Side-chain swaps in a minibinder against a DUF3846 protein

The target is a DUF3846 domain-containing protein from Actinomycetes: MSNKTFDLDARTQMPSLYDPDVANDALEAFVEPDDRLAGGLAFLFCDADGRLLQPVLVADVPDPPSEEQRWTAIRWATALCEMVSDEHSGPLGLVMAMVRETGPVSDEDRAWHQVALEACAEAEVPLIGMHLVTLDGALVLPTASRAA

The starting design is a 93-residue minibinder: MSREMRREIEDIVREALEEGATELTVEYERTKDGGIYADAATIRFKLGGRRYKLFGETFSEDEEAEETEENRPRARRRKATFDQFLRDVRAAR

Here is the predicted structure of the unmutated complex.
Amino acid sequence: MSNKTFDLDARTQMPSLYDPDVANDALEAFVEPDDRLAGGLAFLFCDADGRLLQPVLVADVPDPPSEEQRWTAIRWATALCEMVSDEHSGPLGLVMAMVRETGPVSDEDRAWHQVALEACAEAEVPLIGMHLVTLDGALVLPTASRAA
Amino acid sequence: MSREMRREIEDIVREALEEGATELTVEYERTKDGGIYADAATIRFKLGGRRYKLFGETFSEDEEAEETEENRPRARRRKATFDQFLRDVRAAR
């Protein structure tokens, strides 16, 4: 069953991934328990209004990754955003999630978050949120950025 | 299954297999609520030493009709995103 059941009414706009509760719900629907046992990375690509376009899950990611491996993985996602944005009006945005069996949030997650912030800034891709998905559910990592 | 969804699934599967994908599975489900069909497909495969999972969903008012006008732009962007994803996976190998 699709996790988009409430969108079957053609007049109802999809909810925006800019709301972190919406992003968490989408991640929990897309990232199944077996995916969380296997681990990996999830990417939710969306349009300028935050409407989901394509979820992607990638498994068999090195654990722990090197810094170079973190940059490579996230630059793949930002390059895709740049390419597709040129074909459609408005930039694509990105929700990213680490996927694994258990929490809590760790220094490895913060390292991924830092690279995601830097790579998205480099590519001028909106990083809507950084999340962690475990068997306990999905959560958003706190944003350390300030208004500067 | 909508004609557009069927074509998209066939193209995705063909392209992935041509690139050397293995362990490919497609899970397809159609539901109907209030005169609207929802077609959902989950595609999994292994390529270049990594496992991938993709999900797509589309809506239509007719069993075999074209996508509704509201769904057409999303379907095109979803297709373009997937095609670019495959090209990027090829380039990363």

The site centres on target strand L53–A59, along with helical residues F30, W76 and L80 and acidic E32, D35 and D60. The binder's third strand pairs with that strand, and its second helix lies against target W76 and L80. All structures here are models, and their effects on binding are computed rather than measured. Each mutant is made from the working design, the best so far, and compared with it. Swaps are always in the binder.

1. What does R44V/F85L do, given that binder R44 forms a salt bridge with target E32 and binder F85 rests on target V56, W76 and L80? It comes out far behind in the prediction and is dropped. The mutant cannot be placed reliably. Losing the charge pair may contribute, but neither swap is tested alone.

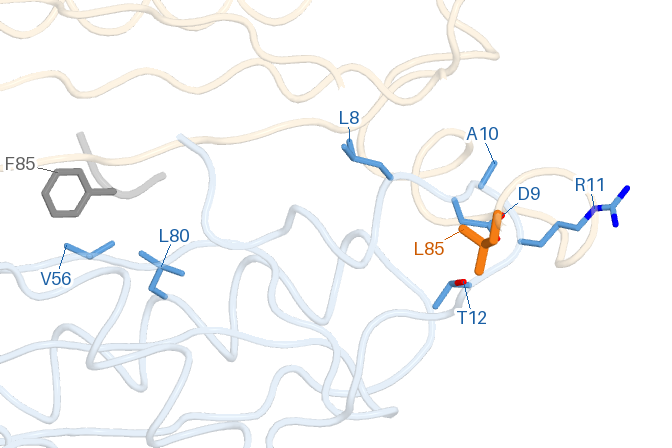
F85L overlaid on the earlier pose near target V56 and L80, with the old side chain gray, the new one orange and target residues blue. In every panel, a dashed line is a polar contact in that particular model; the text counts only contacts that most of the models share.

2. How does E29D/K53S fare? Binder E29 grazes target S2. Binder K53 pairs with target E32 and D35, lies against target F30 and L57, and hydrogen-bonds to the backbones of those last two. The prediction puts this mutant far behind, with no dependable placement. Serine lacks lysine's reach and charge, which probably matters more than shortening a peripheral acid.

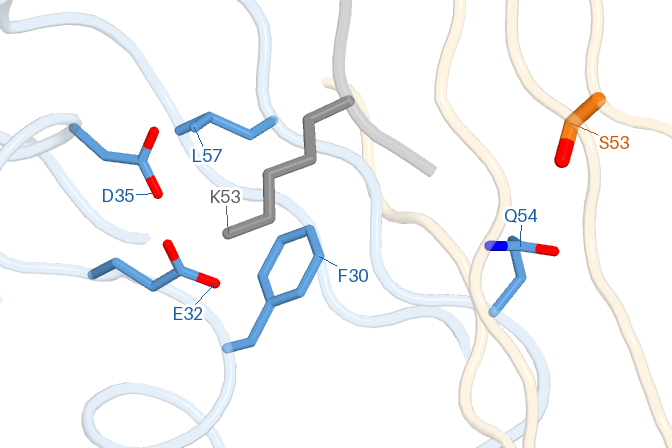
K53S overlaid on the earlier pose near target F30, E32, D35 and L57.

3. Binder P73, in the second helix, has no lasting target contact, so what follows from P73R? The mutant comes out ahead in the prediction and becomes the working design. The arginine touches and hydrogen-bonds to target H88. The binder also shifts, bringing its R77 against target V84 and its Q84 against target W76. Longer reach may help, as may removing a proline from a helix.

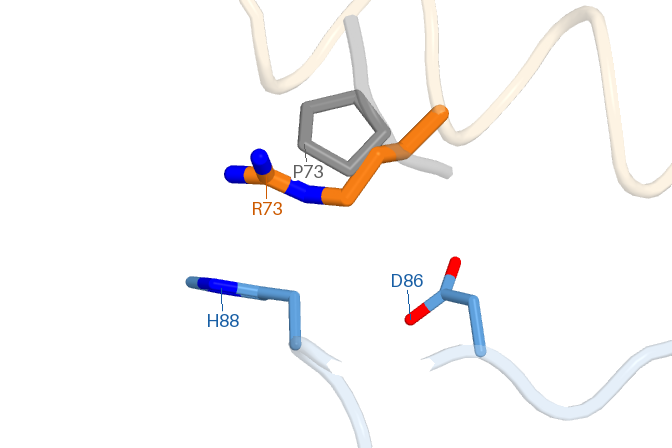
P73R near target D86 and H88, with the old binder overlaid on the new pose.

4. What happens when K53D reverses the charge facing target E32 and D35? This single swap lands far behind in the prediction. No trustworthy pose emerges. Aspartate would probably repel both acids, and it lacks the long carbon chain that lysine lays against target F30 and L57.

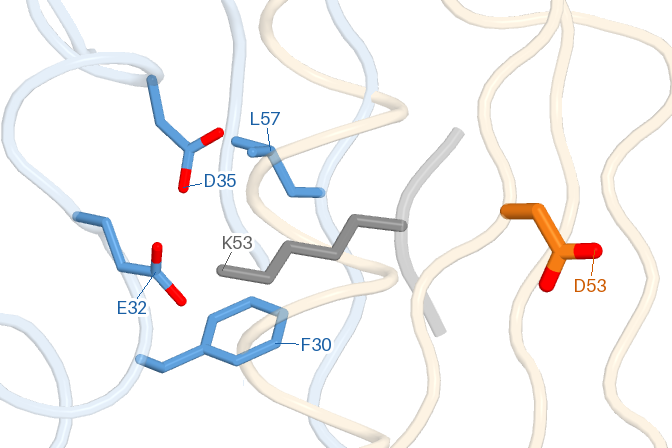
K53D overlaid on the earlier pose near target F30, E32, D35 and L57.

5. What about R77L/F85I? Binder R77 touches target L53 and V84 and pairs with target D86, while binder F85 meets target V56 and W76. The mutant comes out far ahead in the prediction, and both swaps are kept. In a shifted pose, binder L77 nestles among target F45, Q54, V84 and L92, whereas binder I85 only brushes target W76. Binder R73 trades target H88 for L53, and binder R74 hydrogen-bonds to the target L52 backbone. Leucine plausibly suits this largely nonpolar pocket better than a charged group, though the credit belongs to the pair.

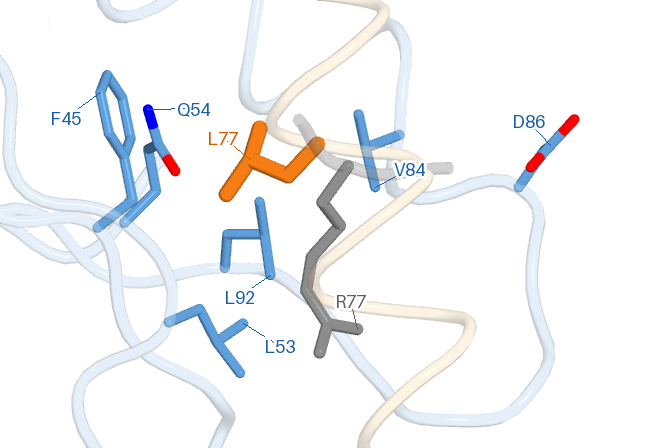
R77L among target F45, L53, Q54, V84, D86 and L92.

6. Where does R76I/I85L land, when binder R76 forms salt bridges with target D86 and E87 and binder I85 skims target W76? It falls behind in the prediction and is set aside. Binder I76 contacts target H88 and binder L85 settles against target W76, but binder R50 leaves target V58. The new packing may not repay the lost salt bridges.

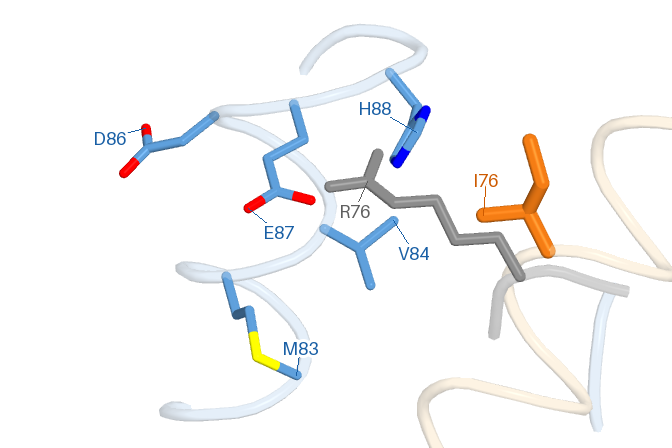
R76I near target D86, E87 and H88.

7. Binder R50 lies against target V58 and V61, and binder K53 still reaches target E32 and D35. What does R50Y/K53W bring? The result is far behind in the prediction, and the binder's position is too uncertain to read contacts from. Tryptophan cannot replace lysine's salt bridges, a likely cause, although the tyrosine may contribute.

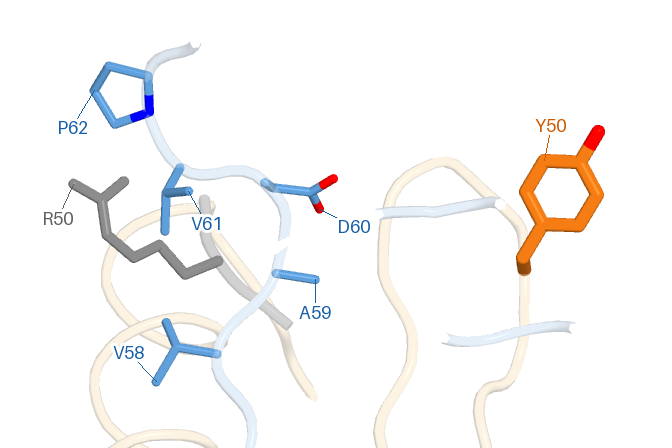
R50Y overlaid on the earlier pose near target V58, D60 and V61.

8. How does Y52F/T81A compare, with binder Y52 resting on target V58 and binder T81 on target W76 and L80? It comes out about level in the prediction, so the working design stays. Phenylalanine keeps the target V58 contact, suggesting that the hydroxyl is dispensable. Alanine makes only glancing contacts, perhaps offset by binder R78 settling against target Q54 and binder I85 against target W76.

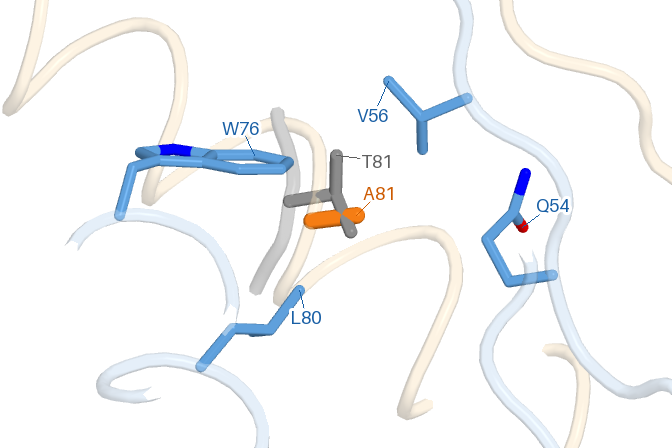
T81A near target Q54, V56, W76 and L80.

9. What comes of F55V/I85Y, where binder F55 sits against target F30 and P55 and binder I85 grazes target W76? In the prediction it finishes far behind. Valine keeps both partners and adds a backbone hydrogen bond with target P55, and tyrosine leans on target W76. However, binder R50 and L54 lose target V58 and V56, respectively. The bulky tyrosine or the smaller valine may disturb packing along the strand, but the contacts do not clearly explain so large a drop.

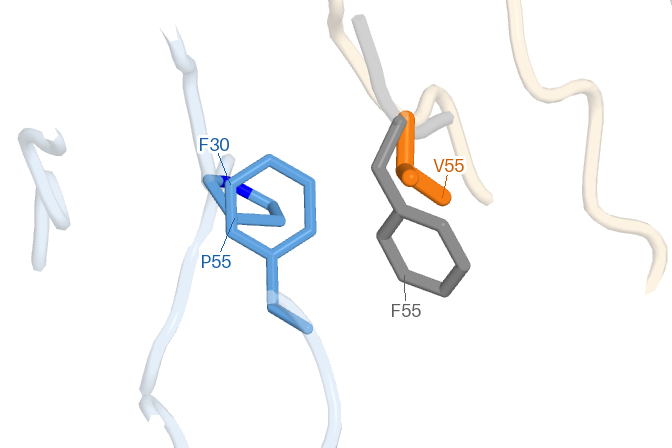
F55V beside target F30 and P55.

10. Binder R78 just reaches target Q54, so what does R78K change? The prediction is roughly a tie, and the swap is not kept. Lysine makes the same faint contact, while binder E61 and T81 pick up target R11 and V56, respectively. Either long, positive side chain seems to serve here.

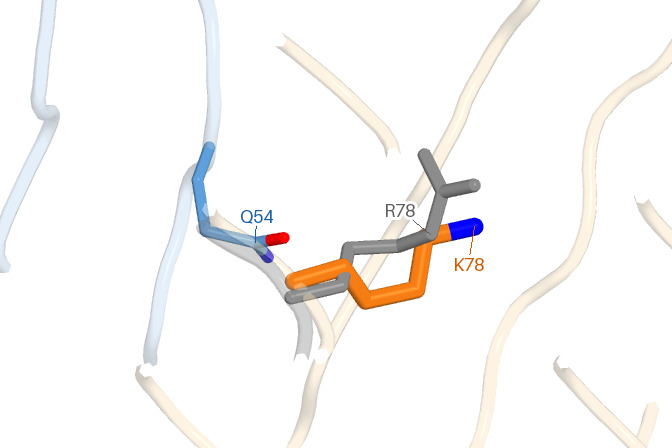
R78K beside target Q54.

11. What if F55L replaces the ring lying against target F30 and P55? This mutant comes out ahead in the prediction and takes over as the working design. Leucine retains both contacts, and its backbone hydrogen-bonds to target Q54 and P55. It may fill the space while letting the strands pair more closely. The valine mutant also bonded to target P55, so that bond alone guarantees nothing.

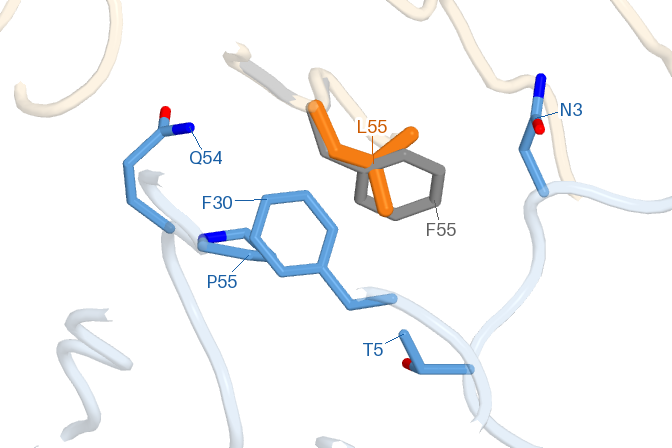
F55L near target F30, Q54 and P55.

12. How does R50D/E70F do, given that binder R50 touches target V58 and binder E70 sits near the like charge of target D47? It ends far behind in the prediction, without a credible pose. Any relief of repulsion may be outweighed by placing aspartate near target D60 or a bulky ring at a polar edge.

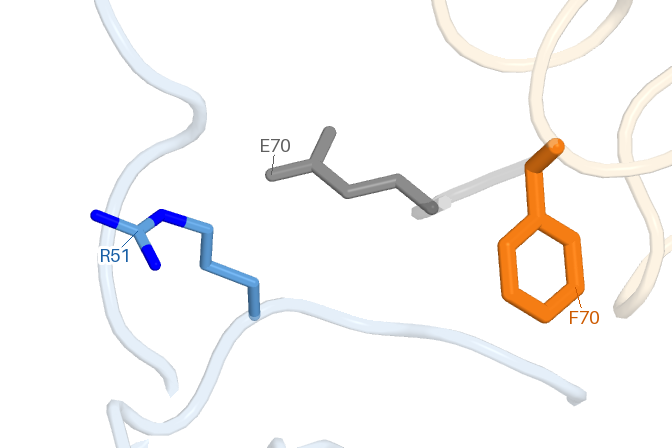
E70F overlaid on the earlier pose near target R51.

13. What is the effect of K53F/Q84Y? Binder K53 bridges target E32 and D35, while binder Q84 touches target W76 and L80 and hydrogen-bonds to the former's backbone. The prediction leaves this mutant far behind. Tyrosine keeps glutamine's contacts and adds target M83. Phenylalanine meets target F30 and P55 but forms no salt bridges, and as the pose shifts, binder R51 loses target A59 and D60. Removing the lysine is the likelier cause, in line with the other swaps there.

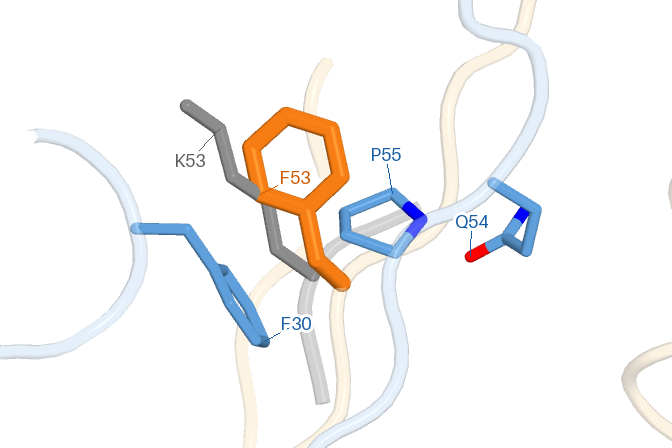
K53F near target F30, Q54 and P55, with the old binder overlaid on the new pose.

14. Binder G34, in a loop, brushes target A10, while binder R73 touches target L53 and S89 and hydrogen-bonds to the target G90 backbone. Where does G34K/R73M stand? It runs about even in the prediction and is not carried forward. Lysine finds no stable partner, methionine lies against target L53 and V84, and binder R76 also gains target V84. Binder position 73 apparently can do without a charge.

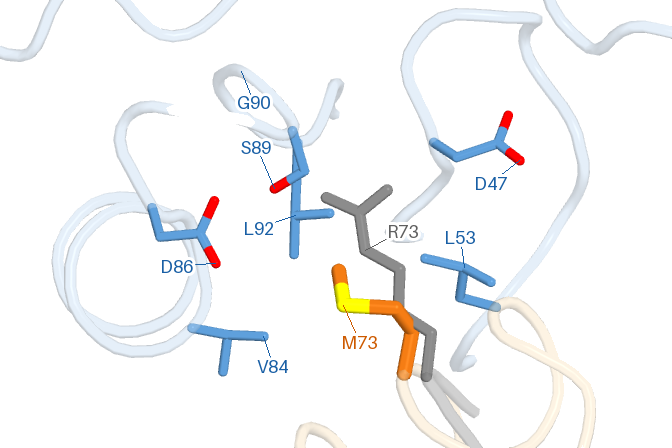
R73M near target L53, V84, S89 and G90.

15. What results from Y52L/E61H, when binder Y52 covers target V58 and binder loop residue E61 has no regular partner? The mutant comes out behind in the prediction. Leucine still meets target V58 and histidine grazes target F6, but binder L54 loses target V56. Binder R51 exchanges packing against target D60 for a backbone hydrogen bond. A ring at binder position 52 may support the strand better, though the histidine could also be responsible.

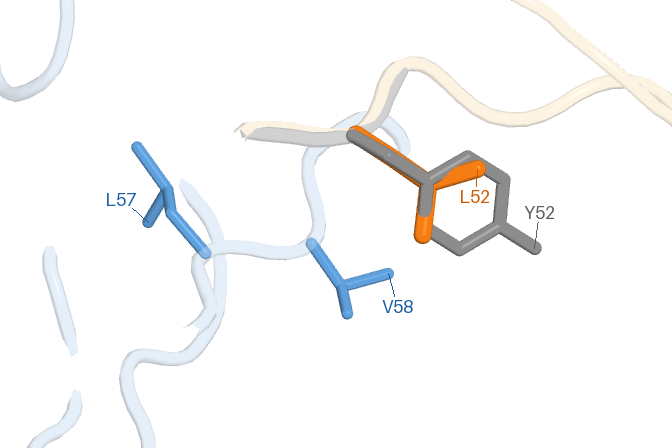
Y52L beside target L57 and V58.

The best design overall carries F55L/P73R/R77L/F85I and comes out far ahead of the start in the prediction, with a confidently modelled interface: MSREMRREIEDIVREALEEGATELTVEYERTKDGGIYADAATIRFKLGGRRYKLLGETFSEDEEAEETEENRRRARLRKATFDQILRDVRAAR

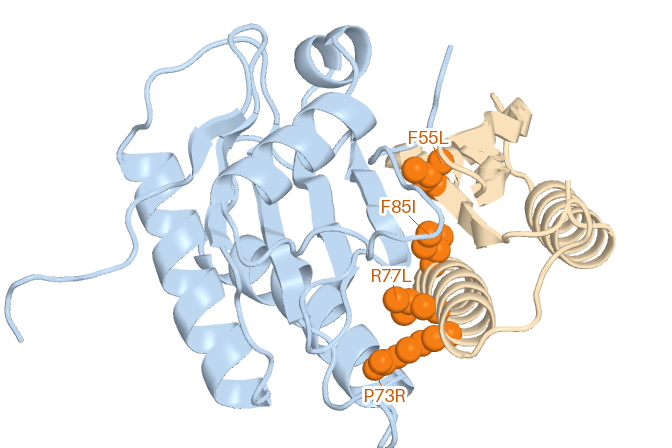
The final complex, with the target pale blue, the binder pale orange and side chains that differ from the start as orange spheres.

Against this target, the predictions favor a binder strand that pairs with the backbone of target P55, L57 and A59. Along it they favor lysine at binder position 53, facing target E32 and D35, leucine over phenylalanine at 55, and probably an aromatic ring at 52. Binder R44 and R51 supply further salt bridges, and binder R50 covers target V58.

On the binder helix, they favor leucine at 77, in the pocket of target F45, V84 and L92, together with isoleucine at 85. They also favor a long side chain over proline at 73, and probably arginine at 76 beside target D86. Binder positions 78 and 81 appear more tolerant.

Above all, the predictions argue against replacing binder K53. Paired swaps also suggest caution about removing binder R44, R50 or R76, or combining valine at 55 with tyrosine at 85.